# Designing a nanobody against a Sulfolobaceae PIN domain protein

The target is a PIN domain-containing protein from Sulfolobaceae.

Target sequence, possibly a single domain of the protein: MIVDTGVLIEYINEAGKYHEKVRKLIESSTSLFVTPITLSEVLYVSYRVYREAGLNDANDYAKEFVEWLSSKLKVTEINHEIVIKAGEIKKKYGIALPDCYVIATADYLKDKALFKKEKEIIQAPDRIRKELGDIITFIDEI

Starting nanobody, numbered sequentially rather than by an antibody scheme: DVQLQESGGGLVQAGGSLRLSCAASGSIFKLKAMGWWRQAPGKEREFVARIDSSGKTELADSVKGRFTISIDSAENTLALQMNRLKPEDTAVYYCFAFRFPIYWGQGTQVTVSS

Every structure here is predicted, and every binding outcome is computed from those models rather than measured.

## CDR3 and its neighbors

Trial 1 makes the edit F100V in the binder's CDR3. Relative to the starting design, it is predicted to bind far worse. F100 lies against target residues Y11, E64, F65 and W68, and its backbone forms a hydrogen bond with target Y50. With valine, the binder cannot be placed reliably on the target, so there are no new contacts to inspect. A reasonable inference is that this largely aromatic patch needs a broad ring, which a short, branched side chain cannot replace. The starting design remains the current lead.

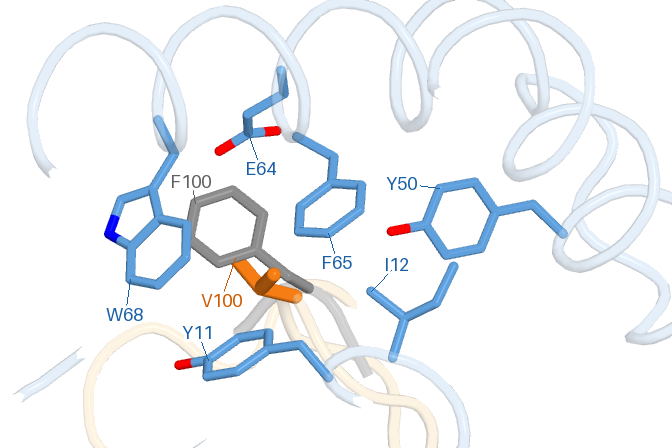
F100V beside target Y11, Y50, F65 and W68, with the old side chain in gray, the new one in orange and target residues in blue. In every panel, a dashed line is a polar contact in that particular model; some don't hold up in repeat predictions, and the text doesn't count them.

Trial 2 moves one position along, to P101T. This form of the binder is predicted to grip the target more tightly. Proline touches target Y11 and I12. Threonine keeps the contact with I12, reaches target E14 and H19, and forms a hydrogen bond to the backbone of Y11. Binder I102 also gains a backbone-to-backbone hydrogen bond with target I12. Proline restricts the main chain and cannot donate a hydrogen bond, so threonine probably helps by supplying donors and letting the loop settle. T101 is carried forward.

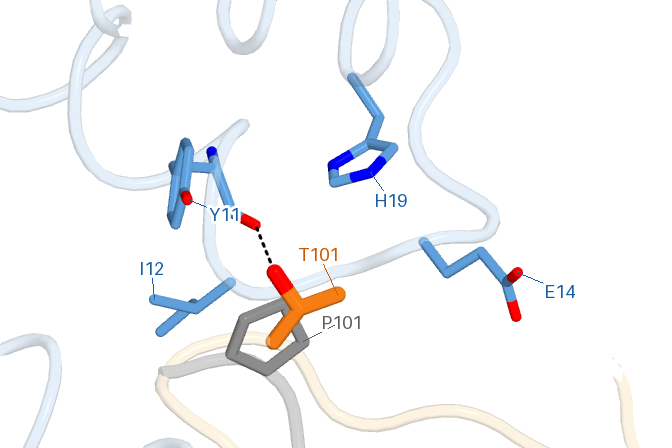
P101T with target Y11, I12, E14 and H19.

Trial 3 combines F29S and K32R in CDR1 with F100Y. With these in place, the binder is expected to outperform the current lead. Position 29 has no lasting contact with the target before or after. R32 keeps the lysine's salt bridge to target E64 and also leans on target Y61, a pairing that suits arginine's flat charged group. Y100 retains the contacts of F100, and binder I102 now rests against target I12. The arginine is a plausible source of the gain, but this trial cannot separate the edits. All three are kept.

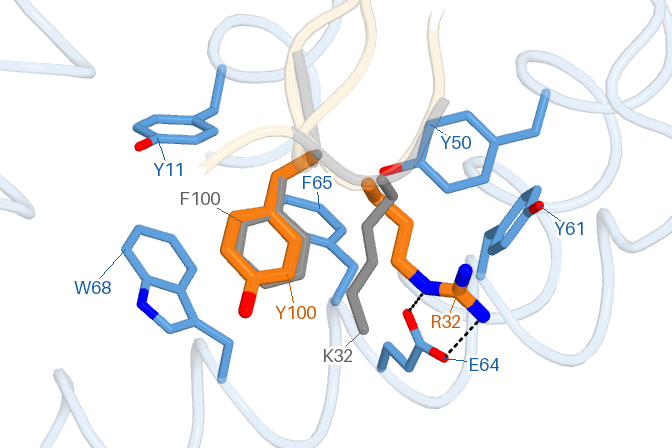
F100Y and K32R among target Y11, Y61, E64, F65 and W68.

## Around target Y50, L55 and Y61

Trial 4 is F98L, in CDR3. Compared with the current lead, it is predicted to bind worse. Leucine touches the same target residues as phenylalanine: Y50, L55 and Y61. The differences lie elsewhere. Binder R50 gains a salt bridge to target D57, while binder D1 loses its hydrogen bond to target H19 and its salt bridge to target R23, and binder I102 leaves target L55. The smaller side chain may shift how the binder sits, though its own contacts do not explain the result. The edit is not adopted here.

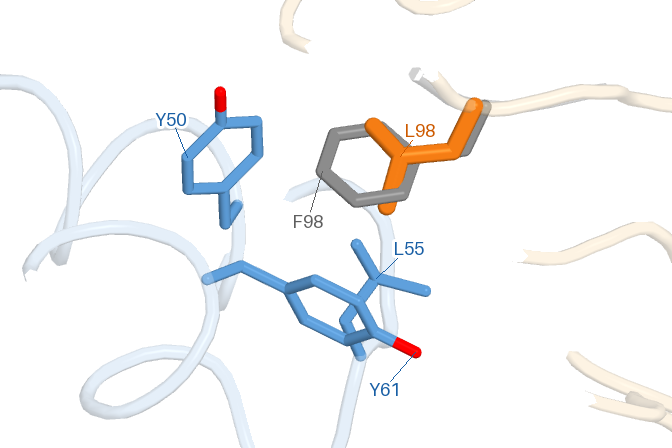
F98L against target Y50, L55 and Y61.

Trial 5 is I102F, also in CDR3, and this form is predicted to hold the target far less tightly. I102 fits against target I12, Y50 and L55, with its backbone bonded to that of I12. Phenylalanine touches target A53 and L55, giving up the I12 and Y50 contacts and the backbone bond. Binder D1 also loses target H19, and binder F96 loses L55. New links from binder R99 to target E64 and from binder T101 to the I12 backbone do not compensate. The ring seems to be a poor shape for the space isoleucine fills, so I102 stays.

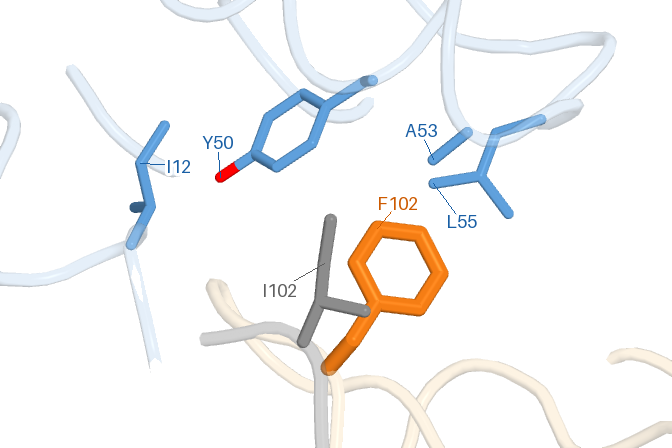
I102F with target I12, Y50, A53 and L55.

Trial 6 brings together E58T in CDR2 with F96W and Y100V in CDR3. With these edits, the binder is expected to fall far short of the current lead. T58 loses the glutamate's hydrogen bond to target N56, while W96 touches target L55 as F96 does. V100 keeps target Y11 and F65 and the backbone bond to Y50, but no longer reaches E64 or W68. Nearby contacts rearrange too, with binder I102 no longer resting on target I12. Trial 1 makes valine the main suspect, although the other edits may contribute. None is kept.

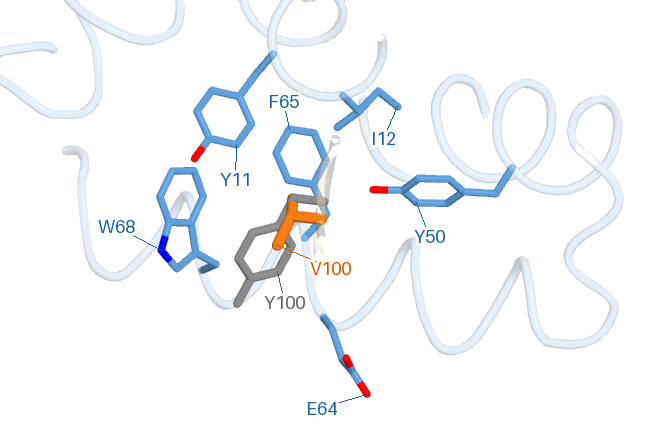
Y100V with target Y11, Y50, E64, F65 and W68.

Trial 7 pairs R32I with I102M. Relative to the current lead, this variant's computed binding is far worse. I32 still touches target Y61 but has no charge with which to bridge to E64. M102 keeps the backbone bond to target I12, yet its side chain moves from I12, Y50 and L55 to target V49 and A53. Binder D1 also loses its bonds to target H19 and R23. Either the missing charge or the displaced packing could be responsible, and both edits are dropped.

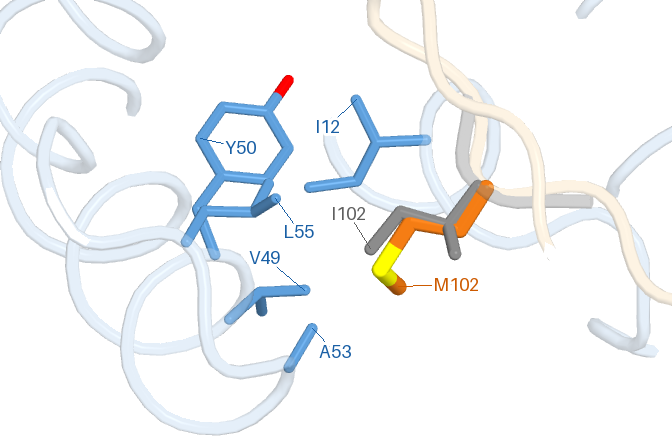
I102M among target I12, V49, Y50, A53 and L55.

Trial 8 makes R32L together with the CDR3 edit Y103K. This form's predicted grip on the target is far weaker. In the current lead, R32 engages target Y61 and E64, and Y103 lies against target E14. The variant has no dependable modelled placement, so its contacts are unknown. Leucine cannot form the salt bridge, and although lysine might look like a natural partner for E14, it removes a flat packing surface. The two effects cannot be told apart, and neither edit is kept.

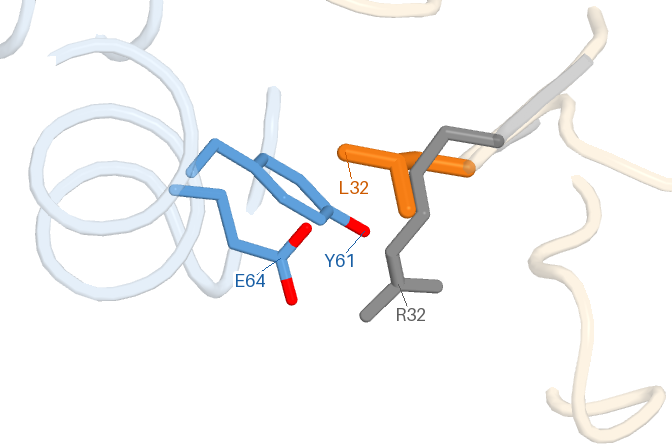
R32L beside target Y61 and E64.

Trial 9 is A33L, in CDR1. With it in place, the binder is predicted to outperform the current lead. Alanine makes no consistent contact with the target, whereas leucine reaches target Y61, a ring that binder R32 and F98 already touch. As the only edit, it earns the credit, and the likely reason is that it buries more of that ring without displacing its other partners. L33 joins the current lead.

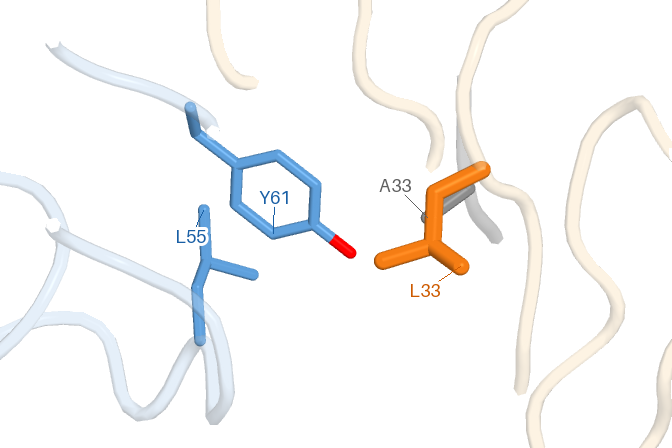
A33L near target L55 and Y61.

## The aromatic patch, target I12 and target E64

Trial 10 combines F96S and Y100D. Against the current lead, this variant is predicted to bind far worse. F96 normally covers target L55, and Y100 sits among target Y11, E64, F65 and W68. Without these rings, no trustworthy bound arrangement emerges. Both edits replace large hydrophobic surfaces with small polar groups, and aspartate would also bring a negative charge near E64. These are inferences from the earlier structure, and both edits are discarded.

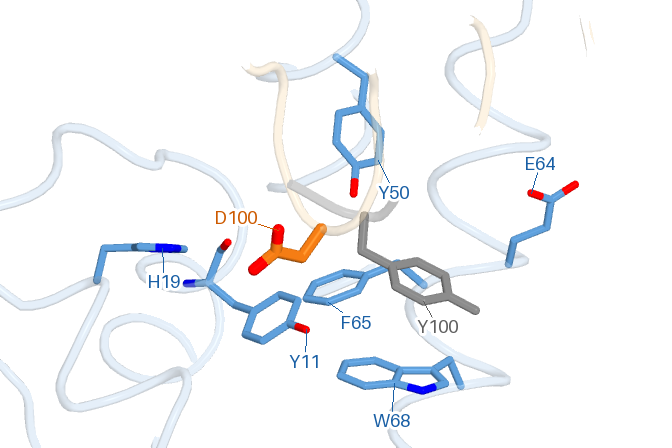
Y100D laid onto the earlier design's pose, with target Y11, E64, F65 and W68.

Trial 11 is I102Q, a form expected to grip the target far less tightly. In the current lead, I102 nestles against target I12 and Y50 and shares a backbone hydrogen bond with I12. The glutamine variant cannot be positioned with confidence. Its backbone could in principle make the same bond, so the likelier problem is a polar amide in a space suited to a compact hydrocarbon. I102 is retained.

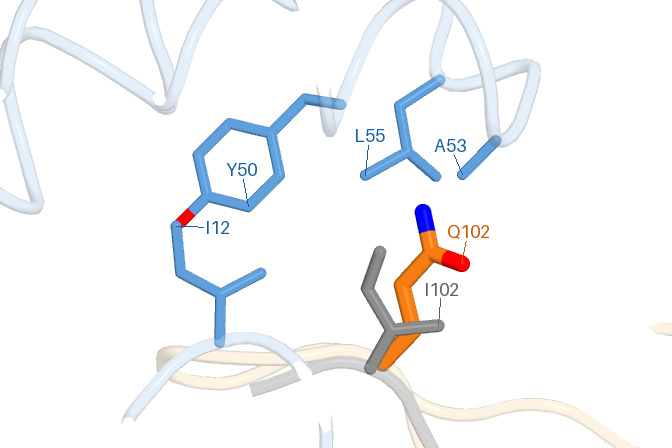
I102Q superimposed on the earlier design's pose, with target I12, Y50, A53 and L55.

Trial 12 is R32Q. With this edit, the binder is predicted to underperform the current lead. Arginine lies along target Y61 and E64 and forms a salt bridge with E64. Glutamine keeps Y61 and makes a hydrogen bond to E64 instead. A neutral hydrogen bond appears to be an incomplete substitute for arginine's charge and reach, so R32 stays.

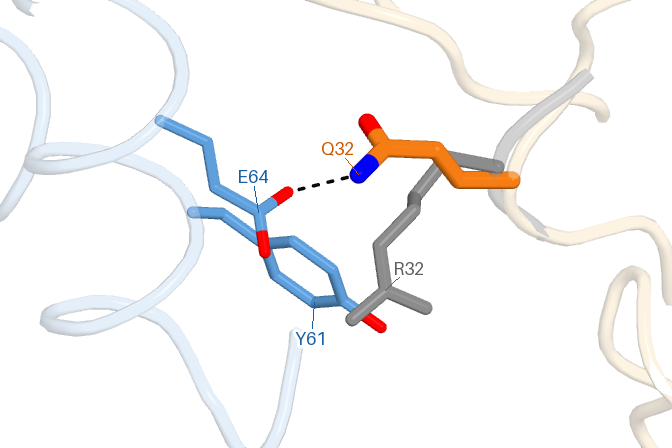
R32Q with target Y61 and E64.

Trial 13 is Y100K, which is expected to bind far worse than the current lead. Lysine keeps target Y11 and W68 and the backbone bond to Y50, but loses F65 and E64. Despite its charge, it forms no salt bridge with E64. Binder R50 gains a bond to the backbone of target G54, and binder I102 picks up target E14 and A53, without making up the loss. As with valine, the side chain seems unable to cover the patch the way a ring does. Y100 is kept.

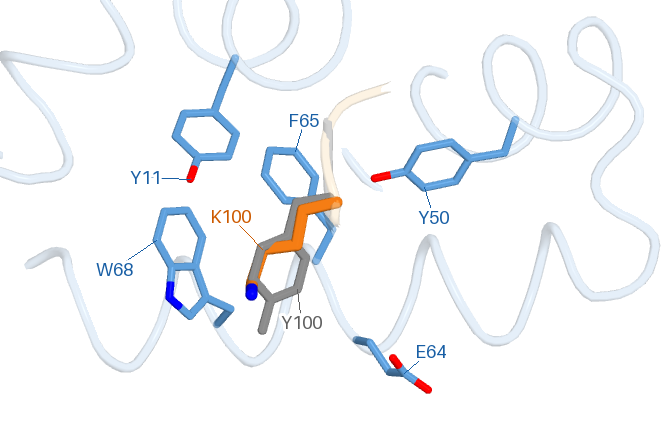
Y100K among target Y11, Y50, E64, F65 and W68.

Trial 14 pairs Y100F with T101W. This form's modelled hold on the target is much looser. F100 makes the same contacts as Y100. W101 touches target Y11, I12, E14, H19 and R23, but loses threonine's hydrogen bond to the Y11 backbone. Binder D1 loses its bond to H19 and its packing against R23, while binder R99 gains a salt bridge to target E64. Since phenylalanine serves at position 100 in the early designs, tryptophan is the likelier cause, though it is not tested alone. A wider footprint need not mean a better fit. Neither edit is carried forward.

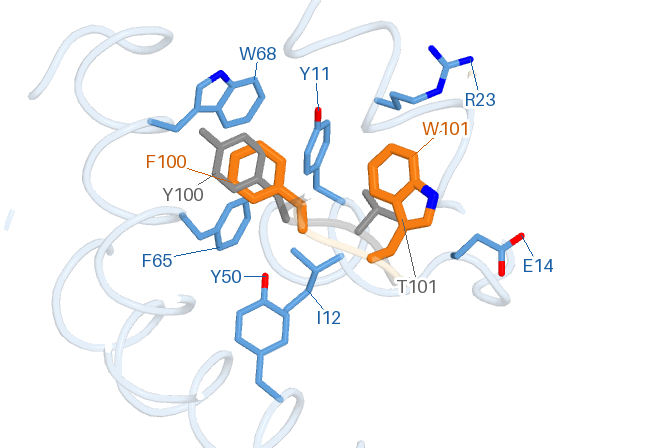
Y100F and T101W with target Y11, I12, E14, R23, F65 and W68.

Trial 15 is R32G. With glycine in place, the binder is expected to trail the current lead. The contacts with target Y61 and E64 disappear, including the salt bridge, and glycine makes no stable contact of its own. Together with trial 12, this suggests that the arginine side chain makes a useful contribution, though losing it costs less than replacing the ring at position 100. R32 remains.

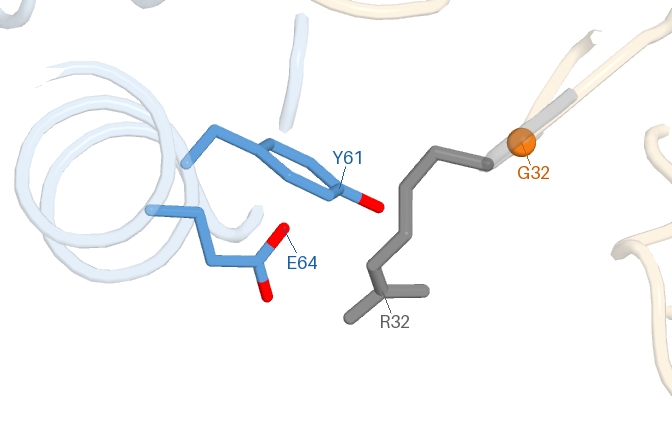
R32G next to target Y61 and E64.

## CDR2 and the surface around target Y50

Trial 16 combines T57I in CDR2 with F98L. Relative to the current lead, this variant is predicted to bind better. Binder position 57 has no persistent target contact in either form. L98 keeps target Y50 and Y61 but lets go of L55, while binder R50 gains a salt bridge to target D57 and a hydrogen bond to Y61.

F98L alone is unfavorable in trial 4. This time L33 and I57 are present, binder D1 keeps its bonds, and R50 reaches Y61 as well as D57. The effect of leucine may depend on its surroundings, or T57I may act indirectly, and the contacts do not settle which. Both edits are carried forward.

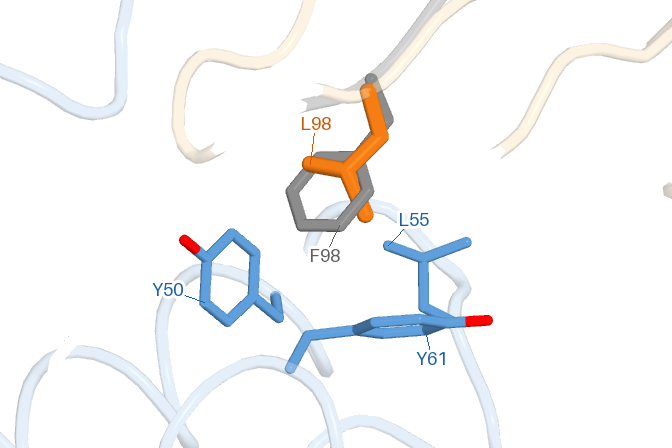
F98L beside target Y50, L55 and Y61.

Trial 17 makes R32K, S53D in CDR2, and I102L. This form is predicted to grip the target less tightly. K32 only grazes target Y61 and E64, without arginine's salt bridge. Binder position 53 has no regular target contact as either serine or aspartate. L102 preserves isoleucine's contacts and adds target A53, while binder R50 loses its hydrogen bond to Y61. The weakened contacts around Y61 and E64 offer an explanation, but no single edit can be blamed. All three are dropped.

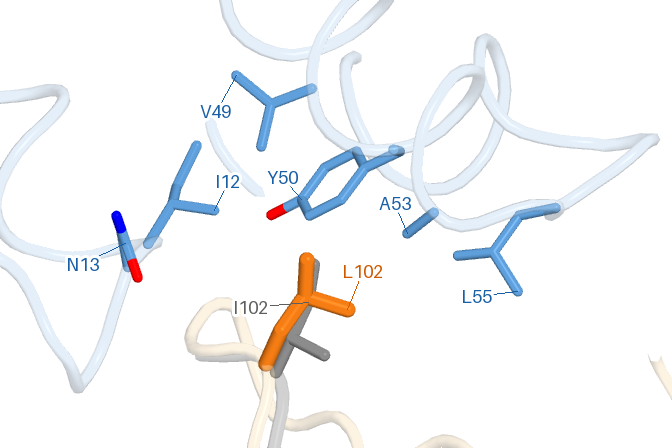
I102L with target I12, V49, Y50, A53 and L55.

## The whole interface

The best design overall comes from trial 16. It carries F29S, K32R, A33L, T57I, F98L, F100Y and P101T, has a confidently modelled interface, and is predicted to bind far better than the starting nanobody.

Final sequence: DVQLQESGGGLVQAGGSLRLSCAASGSISKLRLMGWWRQAPGKEREFVARIDSSGKIELADSVKGRFTISIDSAENTLALQMNRLKPEDTAVYYCFALRYTIYWGQGTQVTVSS

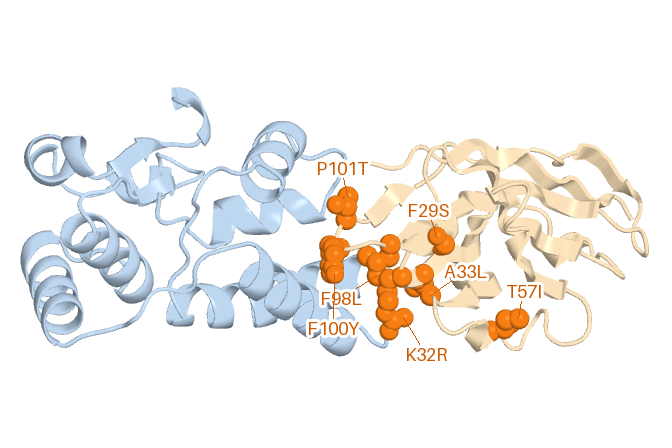
The final complex, with the target in pale blue, the binder in pale orange and the side chains that differ from the start as orange spheres.

The predictions favor an interface built on binder positions 100 to 102. Position 100 wants an aromatic ring, tyrosine or phenylalanine, against target Y11, E64, F65 and W68. Position 101 does best with threonine, which is small and can hydrogen-bond to the target's Y11 backbone. Position 102 favors isoleucine, fitted against target I12 and Y50 with its backbone bonded to I12. Leucine preserves those contacts, but appears only in a combination that fares worse.

Support comes from around target Y61. There the models favor arginine at binder position 32 to bridge to target E64, leucine at 33 to cover the ring, and binder R50 within reach of target D57 and Y61. Position 98 is hydrophobic throughout, with its preferred size apparently depending on context. The best design also keeps binder F96 on target L55, binder Y103 on target E14, and binder D1 bonded to target H19 and R23, though none of these is tested alone.

The predictions argue against small or charged residues at 100, phenylalanine or a polar side chain at 102, neutral replacements at 32 and, less certainly, a bulky ring at 101.